Q: The target is Pleckstrin homology domain-containing family J member 1, from Parasitengona: MKLNEREISDFSTGAGDKEGKIYHKTCTHGSFNHSFKERWFKLKGNLLFYYKVNEYGGINSKEPIGFYLLEDFSIQFENDASFLFAFSITFDTEPDKKHIFGCRNQQNCDEWISILQVASYQKLKSDLFDLQLKIIEKTGSNPLLGTMFFTN

The starting nanobody is: QVQLVESGGGLVQAGGSLRLSCAASGFTFGIVYTAWYRQAPGKEREWVAAIRKKGGSTRYADSVKGRFTISRDNAKNTVYLQMNSLKPEDTAVYYCNVRVKTPGVLAYDYWGQGTQVTVSA

The predicted pose of the binder on its target:
Amino acid sequence: MKLNEREISDFSTGAGDKEGKIYHKTCTHGSFNHSFKERWFKLKGNLLFYYKVNEYGGINSKEPIGFYLLEDFSIQFENDASFLFAFSITFDTEPDKKHIFGCRNQQNCDEWISILQVASYQKLKSDLFDLQLKIIEKTGSNPLLGTMFFTN
Amino acid sequence: QVQLVESGGGLVQAGGSLRLSCAASGFTFGIVYTAWYRQAPGKEREWVAAIRKKGGSTRYADSVKGRFTISRDNAKNTVYLQMNSLKPEDTAVYYCNVRVKTPGVLAYDYWGQGTQVTVSA
Repeated sequence: MKLNEREISDFSTGAGDKEGKIYHKTCTHGSFNHSFKERWFKLKGNLLFYYKVNEYGGINSKEPIGFYLLEDFSIQFENDASFLFAFSITFDTEPDKKHIFGCRNQQNCDEWISILQVASYQKLKSDLFDLQLKIIEKTGSNPLLGTMFFTN
Repeated sequence: QVQLVESGGGLVQAGGSLRLSCAASGFTFGIVYTAWYRQAPGKEREWVAAIRKKGGSTRYADSVKGRFTISRDNAKNTVYLQMNSLKPEDTAVYYCNVRVKTPGVLAYDYWGQGTQVTVSA
């Protein structure tokens, strides 16, 4: 499904599959001043929206700062001196740029990692289905018989 | 066993060329990309270049763009860094980094031992 800018903004306003406050920083080549900033993150499908947190701990759900498209990415457990419980996201197209998330506790960290993995599985299943269709179109057969079930 | 073997470092005069190699073996998970990093004495390790396994696209740090070229030989499972027009500031230990991804999105980084590149004035 393709979404234009207006549709993405409208999509950001609803409840997320997971959302909440988490500390975030980006580590990039050439940057010397990296600090964590608290943001509200909302995962909805494979879009990870982020919002400014006001001084009272709230957000304007109609005004996301931006979003990340969760395609071709990886997660690592992190040992960051600022947080006992952290993970990172790296997009495969930007291997020099690491997004580090600092969590309040282990449960919060595990919950985020788990649902981010679910988001990746939905994309992978869609890609696999598309590839199977292309192979069937070219060869007349399904090369994945006996490996994965297609019906779910 | 996972192994990364860097080679091709050495001493070269400014303006010269070197070709670094990173030979990879023993990986059981899919490689996402291979990257080169470098670390000069008293400085932080910095990213230099990377090549994606999927599609083979390349990226370079601004300081080396136009002078360095990263490439891959799939038959030899080896990634190369061709370094031309070398400058004294390119002097560093160069490290090979390979990122692999397990089924799903969890990733691991592997690092080589490093190879010294010294560029004399």

Where do they meet?

A: Mainly along target residues 72–76 and 90–98, numbering each chain sequentially. The binder's CDR3 pairs with the backbone of target Ile75, CDR2 brings positive charges to target Asp72 and Asp96, and CDR1 rests on target Asp92 and Pro95. Every structure and outcome here is computed, not measured.

Q: With that design as the reference, what do K101F and Y108Q do?

A: The candidate scores far below it, with no reliable placement on the target. Binder Lys101 hydrogen-bonds to the backbone of target Phe73 and pairs with target Asp92; phenylalanine can do neither. Binder Tyr108 only grazes the target, so the lysine seems the greater loss.

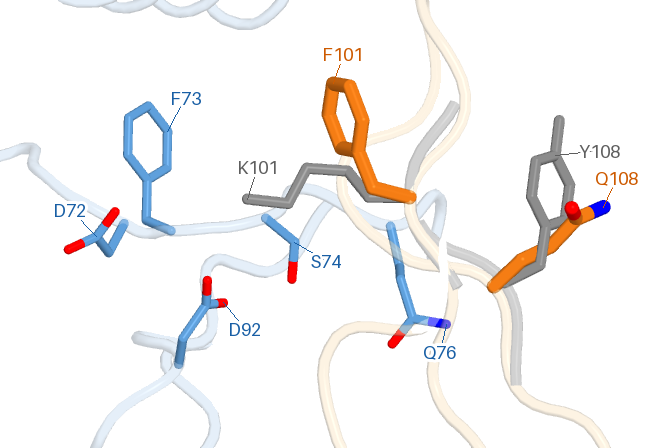
K101F and Y108Q overlaid on the reference pose, old side chains gray and new orange, with target Phe73, Gln76 and Asp92 in blue. Each close-up shows one of several predicted models, with close polar atoms joined by dashes; only those that persist from model to model count as bonds in the text.

Q: What about K101M, V105Q and A107V?

A: This also scores far below the reference, and its pose is uncertain. Methionine removes the charge facing target Asp92, while glutamine puts a polar group where valine meets target Phe73 and Ile75. Either could hurt.

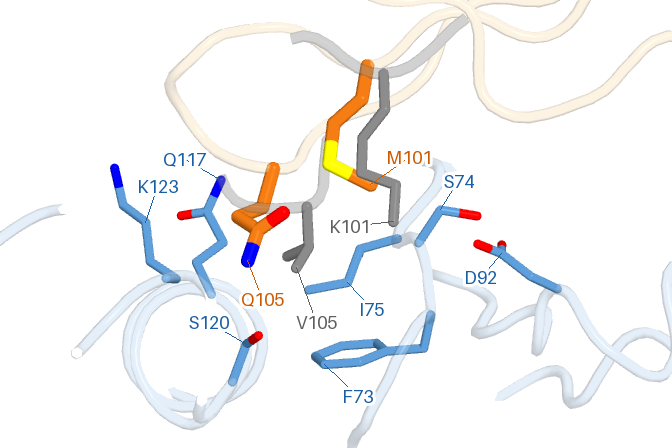
V105Q and K101M near target Phe73, Ile75, Asp92 and Gln117.

Q: And R52N with P103R?

A: The pair scores above the reference and is carried forward. Binder Asn52 gives up arginine's salt bridge to target Asp72, but hydrogen-bonds to the backbone of target Asp92 and touches target Pro95. Binder position 103 makes no lasting contact before or after, though its contribution cannot be separated.

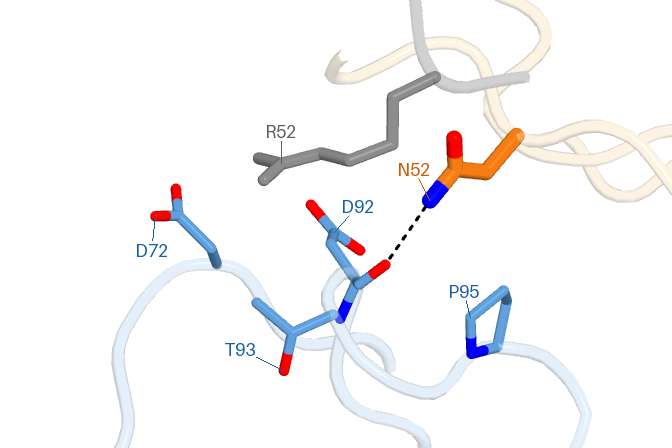
R52N beside target Asp72, Asp92 and Pro95.

Q: From there, R59H and A107H?

A: They score far below the new reference, without a dependable pose. Mostly neutral histidine is a doubtful replacement for binder Arg59 against target Asp96, and at position 107 its ring may crowd the pairing with target Ile75.

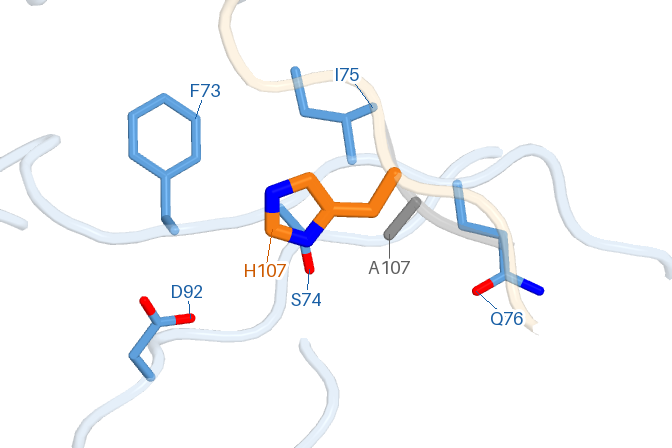
A107H near target Ser74, Ile75 and Gln76.

Q: How do N52Y, R99S and K101M fare?

A: Far below the reference, with no convincing complex. Serine probably cannot span binder Arg99's reach to target Gln76 and Pro95, and the other substitutions replace side chains that hydrogen-bond to the target's backbone.

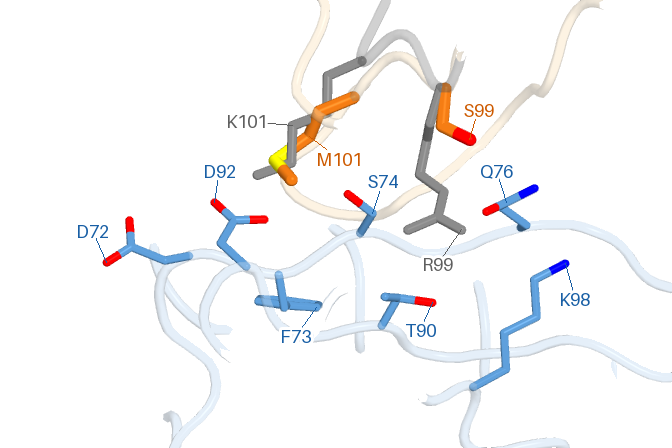
R99S and K101M overlaid on the reference pose, near target Phe73, Gln76 and Thr90.

Q: Suppose R99S comes with Y108E?

A: Again the score falls far below the reference, and the pose is unresolved. Serine removes a positive charge near target Lys98, but any relief may be outweighed by losing arginine's hydrogen bonds or by the new glutamate.

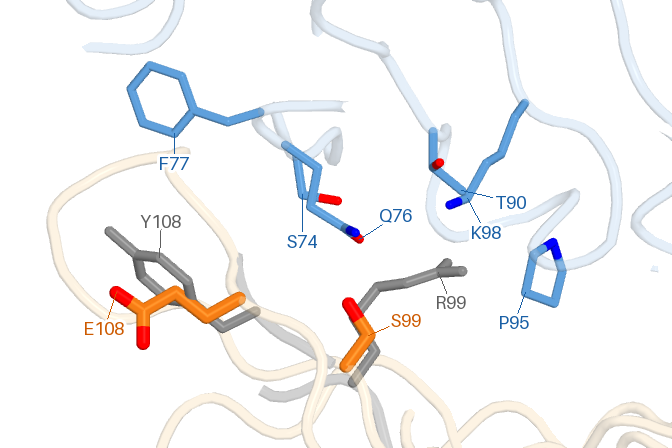
R99S and Y108E with target Gln76, Phe77 and Lys98.

Q: What happens with R59P, L106G and D109I?

A: The candidate scores far below the reference and cannot be placed with confidence. It removes the charged partners of target Asp96 and Lys98, along with the leucine covering target Ile75 and Gln117.

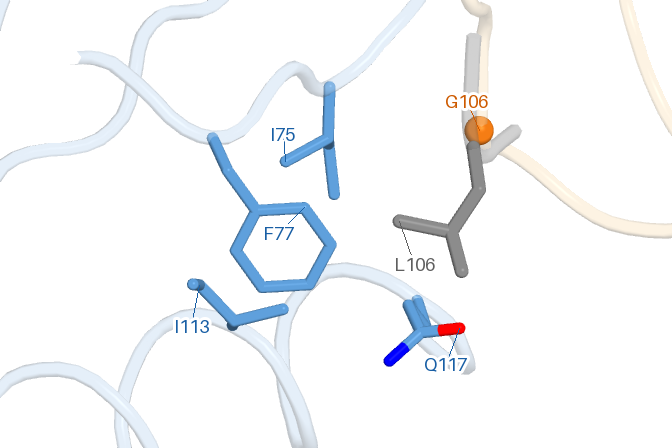
L106G overlaid on the reference pose, near target Ile75 and Gln117.

Q: And Y33E, N52T and D109L?

A: These score far below the reference too, leaving no trustworthy pose. Glutamate replaces the ring on target Pro95 with negative charge in an already acidic region. Leucine cannot reproduce binder Asp109's polar bonds to target Gln76 and Lys98.

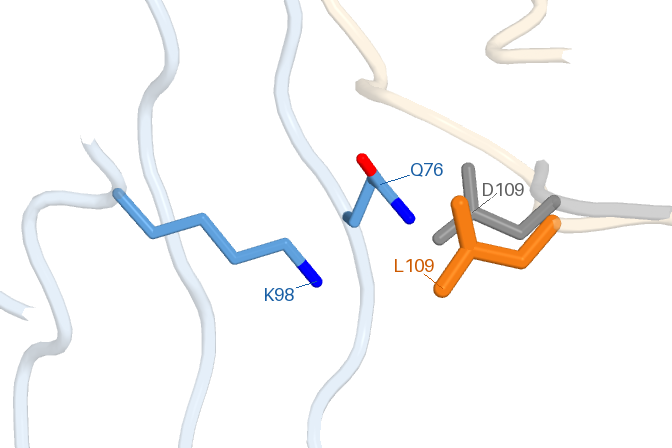
D109L overlaid on the reference pose, beside target Gln76 and Lys98.

Q: What of R99Y, K101Y and D109N?

A: Together they score far below the reference, with the placement in doubt. Rigid rings may fit poorly where flexible, charged side chains reach target Phe73 and Gln76, and asparagine lacks the charge to pair with target Lys98.

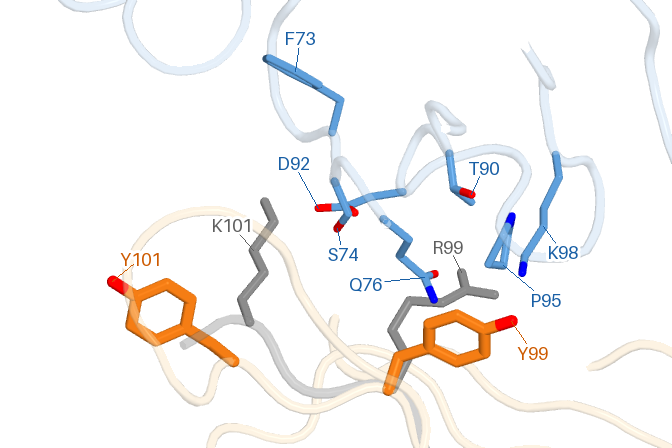
R99Y and K101Y overlaid on the reference pose, near target Phe73, Gln76 and Asp92.

Q: How about K101R and A107S?

A: This scores below the reference. Binder Arg101 pairs with target Asp92, and binder Ser107 hydrogen-bonds to target Gln76. However, binder Arg99 loses its bonds to target Gln76 and Pro95, and binder Asp109 its bridge to target Lys98, which may outweigh the gains.

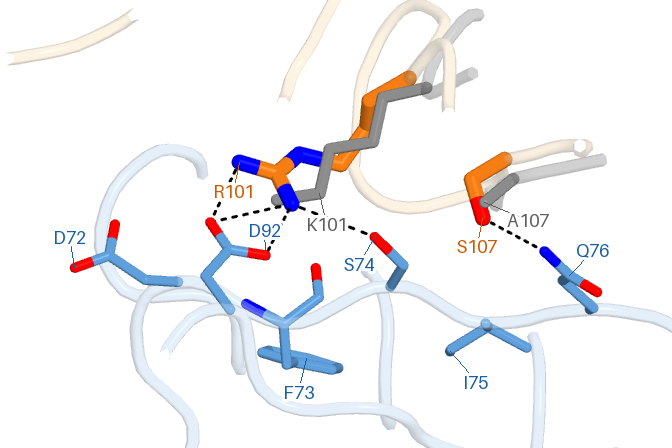
K101R and A107S with target Ser74, Gln76 and Asp92.

Q: And R59T, L106V and A107H?

A: The score is far below the reference, and no clear pose emerges. Threonine cannot form a salt bridge with target Asp96, valine has less reach toward target Gln117, and histidine may crowd the paired backbones.

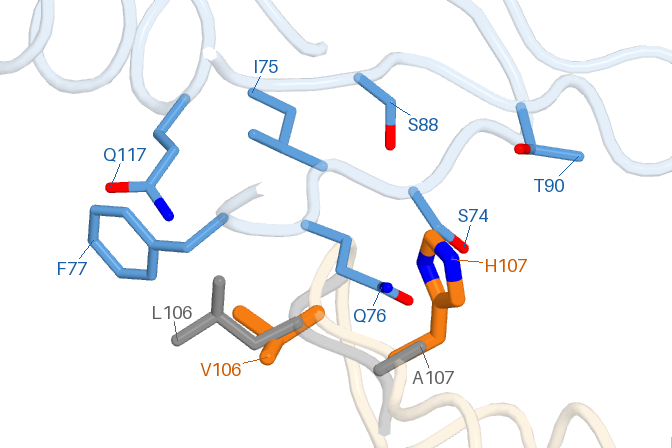
A107H and L106V near target Ile75, Gln76 and Gln117.

Q: What do Y33W and N52R give?

A: A candidate that scores above the reference and replaces it. Where tyrosine touches only target Pro95, the larger binder Trp33 also covers target Thr90 and Asp92. Binder Arg52 trades asparagine's contacts for the original bridge to target Asp72. Broader packing plausibly helps, though neither substitution is isolated.

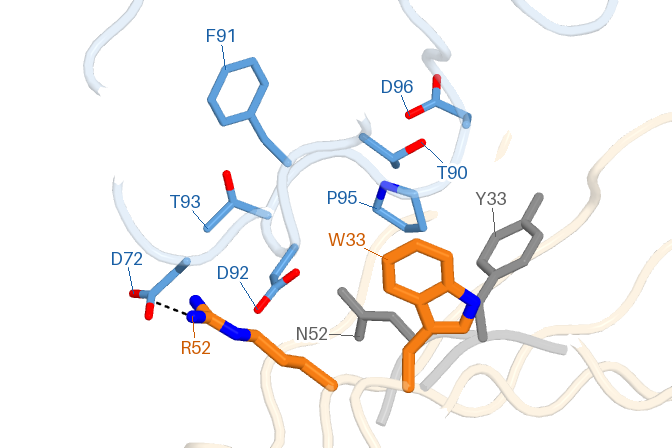
Y33W and N52R with target Asp72, Thr90, Asp92 and Pro95.

Q: What about G55D, T102I and V105P?

A: They score above the reference, and all three are kept. Binder Pro105 retains valine's contacts with target Phe73, Ile75 and Gln117, including the backbone hydrogen bond, while binder positions 55 and 102 have no persistent partner. The contacts do not explain the gain; proline might stiffen the loop in a suitable shape.

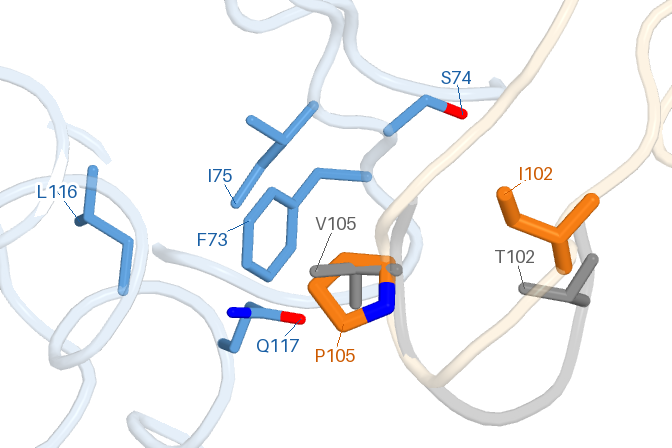
V105P and T102I with target Phe73, Ile75 and Gln117.

Q: And F29S with W33Y?

A: That scores far below the new reference. Binder Tyr33 keeps target Pro95 but loses target Thr90 and Asp92, supporting the case for tryptophan. Binder Phe29 has no stable target contact, yet replacing it could unsettle CDR1.

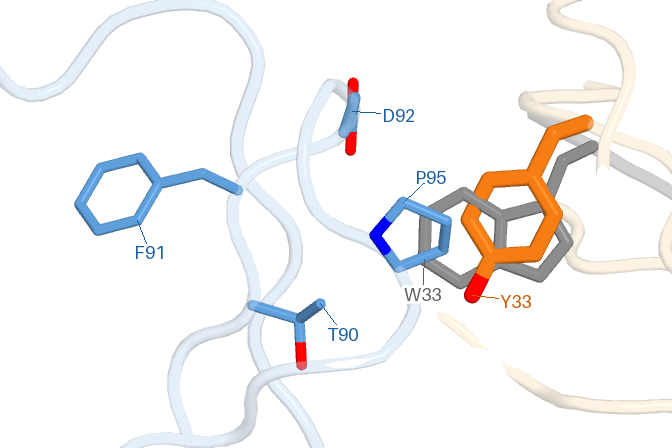
W33Y beside target Thr90, Asp92 and Pro95.

Q: How do R59I and L106R compare?

A: They score far below the reference. Binder Ile59 touches target Pro95 but forfeits the bridge to target Asp96. Binder Arg106 only skims target Ile75 and Gln117, where the nonpolar leucine sits closely.

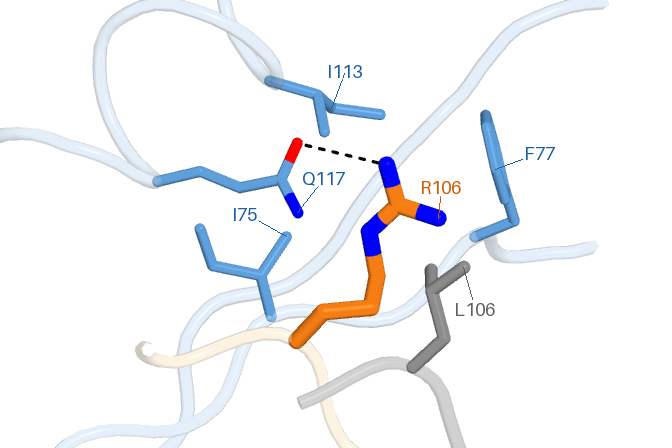
L106R near target Ile75, Phe77 and Gln117.

Q: What about R52Y and A107L?

A: This pair scores far below the reference, lacking a credible pose. Tyrosine removes a charge facing target Asp72, and leucine may be too bulky where the backbone pairs with target Ile75.

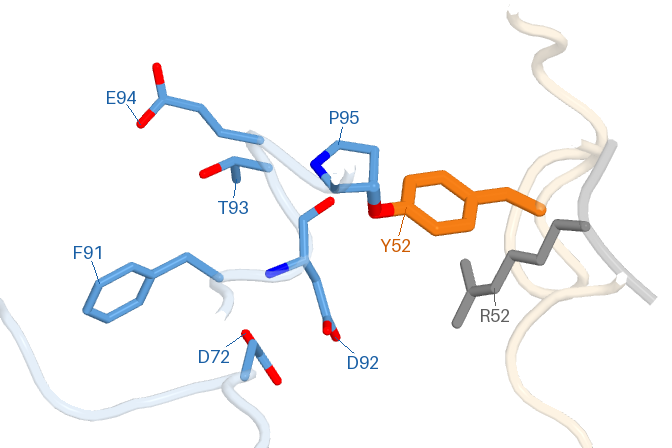
R52Y near target Asp72, Asp92 and Thr93.

Q: And V32N with K101R?

A: The candidate scores far below the reference. Binder Asn32 hydrogen-bonds to target Asp92 instead of resting against it, and binder Arg101 keeps lysine's partners. Elsewhere, binder Trp33 loses target Thr90, and binder Tyr37 and Arg45 lose target His29, suggesting an unfavorable shift in the fit.

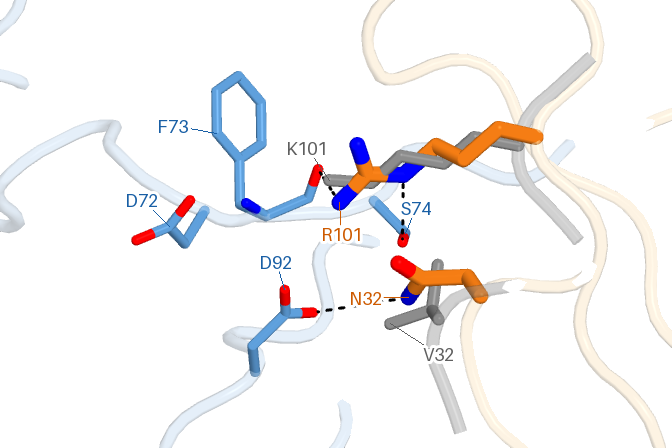
K101R and V32N with target Phe73, Ser74 and Asp92.

Q: Which design is best overall?

A: The one carrying Y33W, G55D, T102I, P103R and V105P: QVQLVESGGGLVQAGGSLRLSCAASGFTFGIVWTAWYRQAPGKEREWVAAIRKKDGSTRYADSVKGRFTISRDNAKNTVYLQMNSLKPEDTAVYYCNVRVKIRGPLAYDYWGQGTQVTVSA

It scores far above the start, with a moderately confident predicted interface.

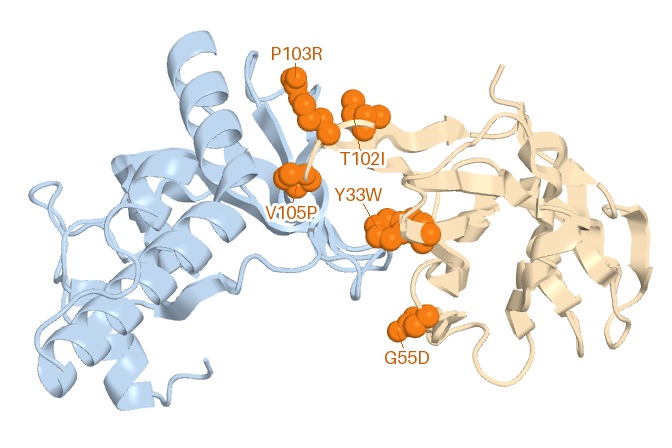
The final complex, target pale blue and binder pale orange, with side chains that differ from the start as orange spheres.

Q: What does this target want from a binder?

A: The predictions favor tryptophan at binder position 33, spread across target Thr90, Asp92 and Pro95. They favor positive side chains facing the target's acids: binder Arg52 and Lys54 at Asp72, binder Arg59 at Asp96, and binder Lys101 at Asp92, although asparagine is also tolerated at 52. In CDR3, they favor Pro105, a nonpolar Leu106 and a small Ala107 along target Ile75, with binder Arg99 and Asp109 hydrogen-bonding to target Gln76.

They disfavor bulk at binder position 107, replacing Leu106, and removing the charge at 59, 99, 101 or 109. Even arginine at 101 appears only in lower-scoring candidates. Because the substitutions come in groups, each of these preferences remains an inference.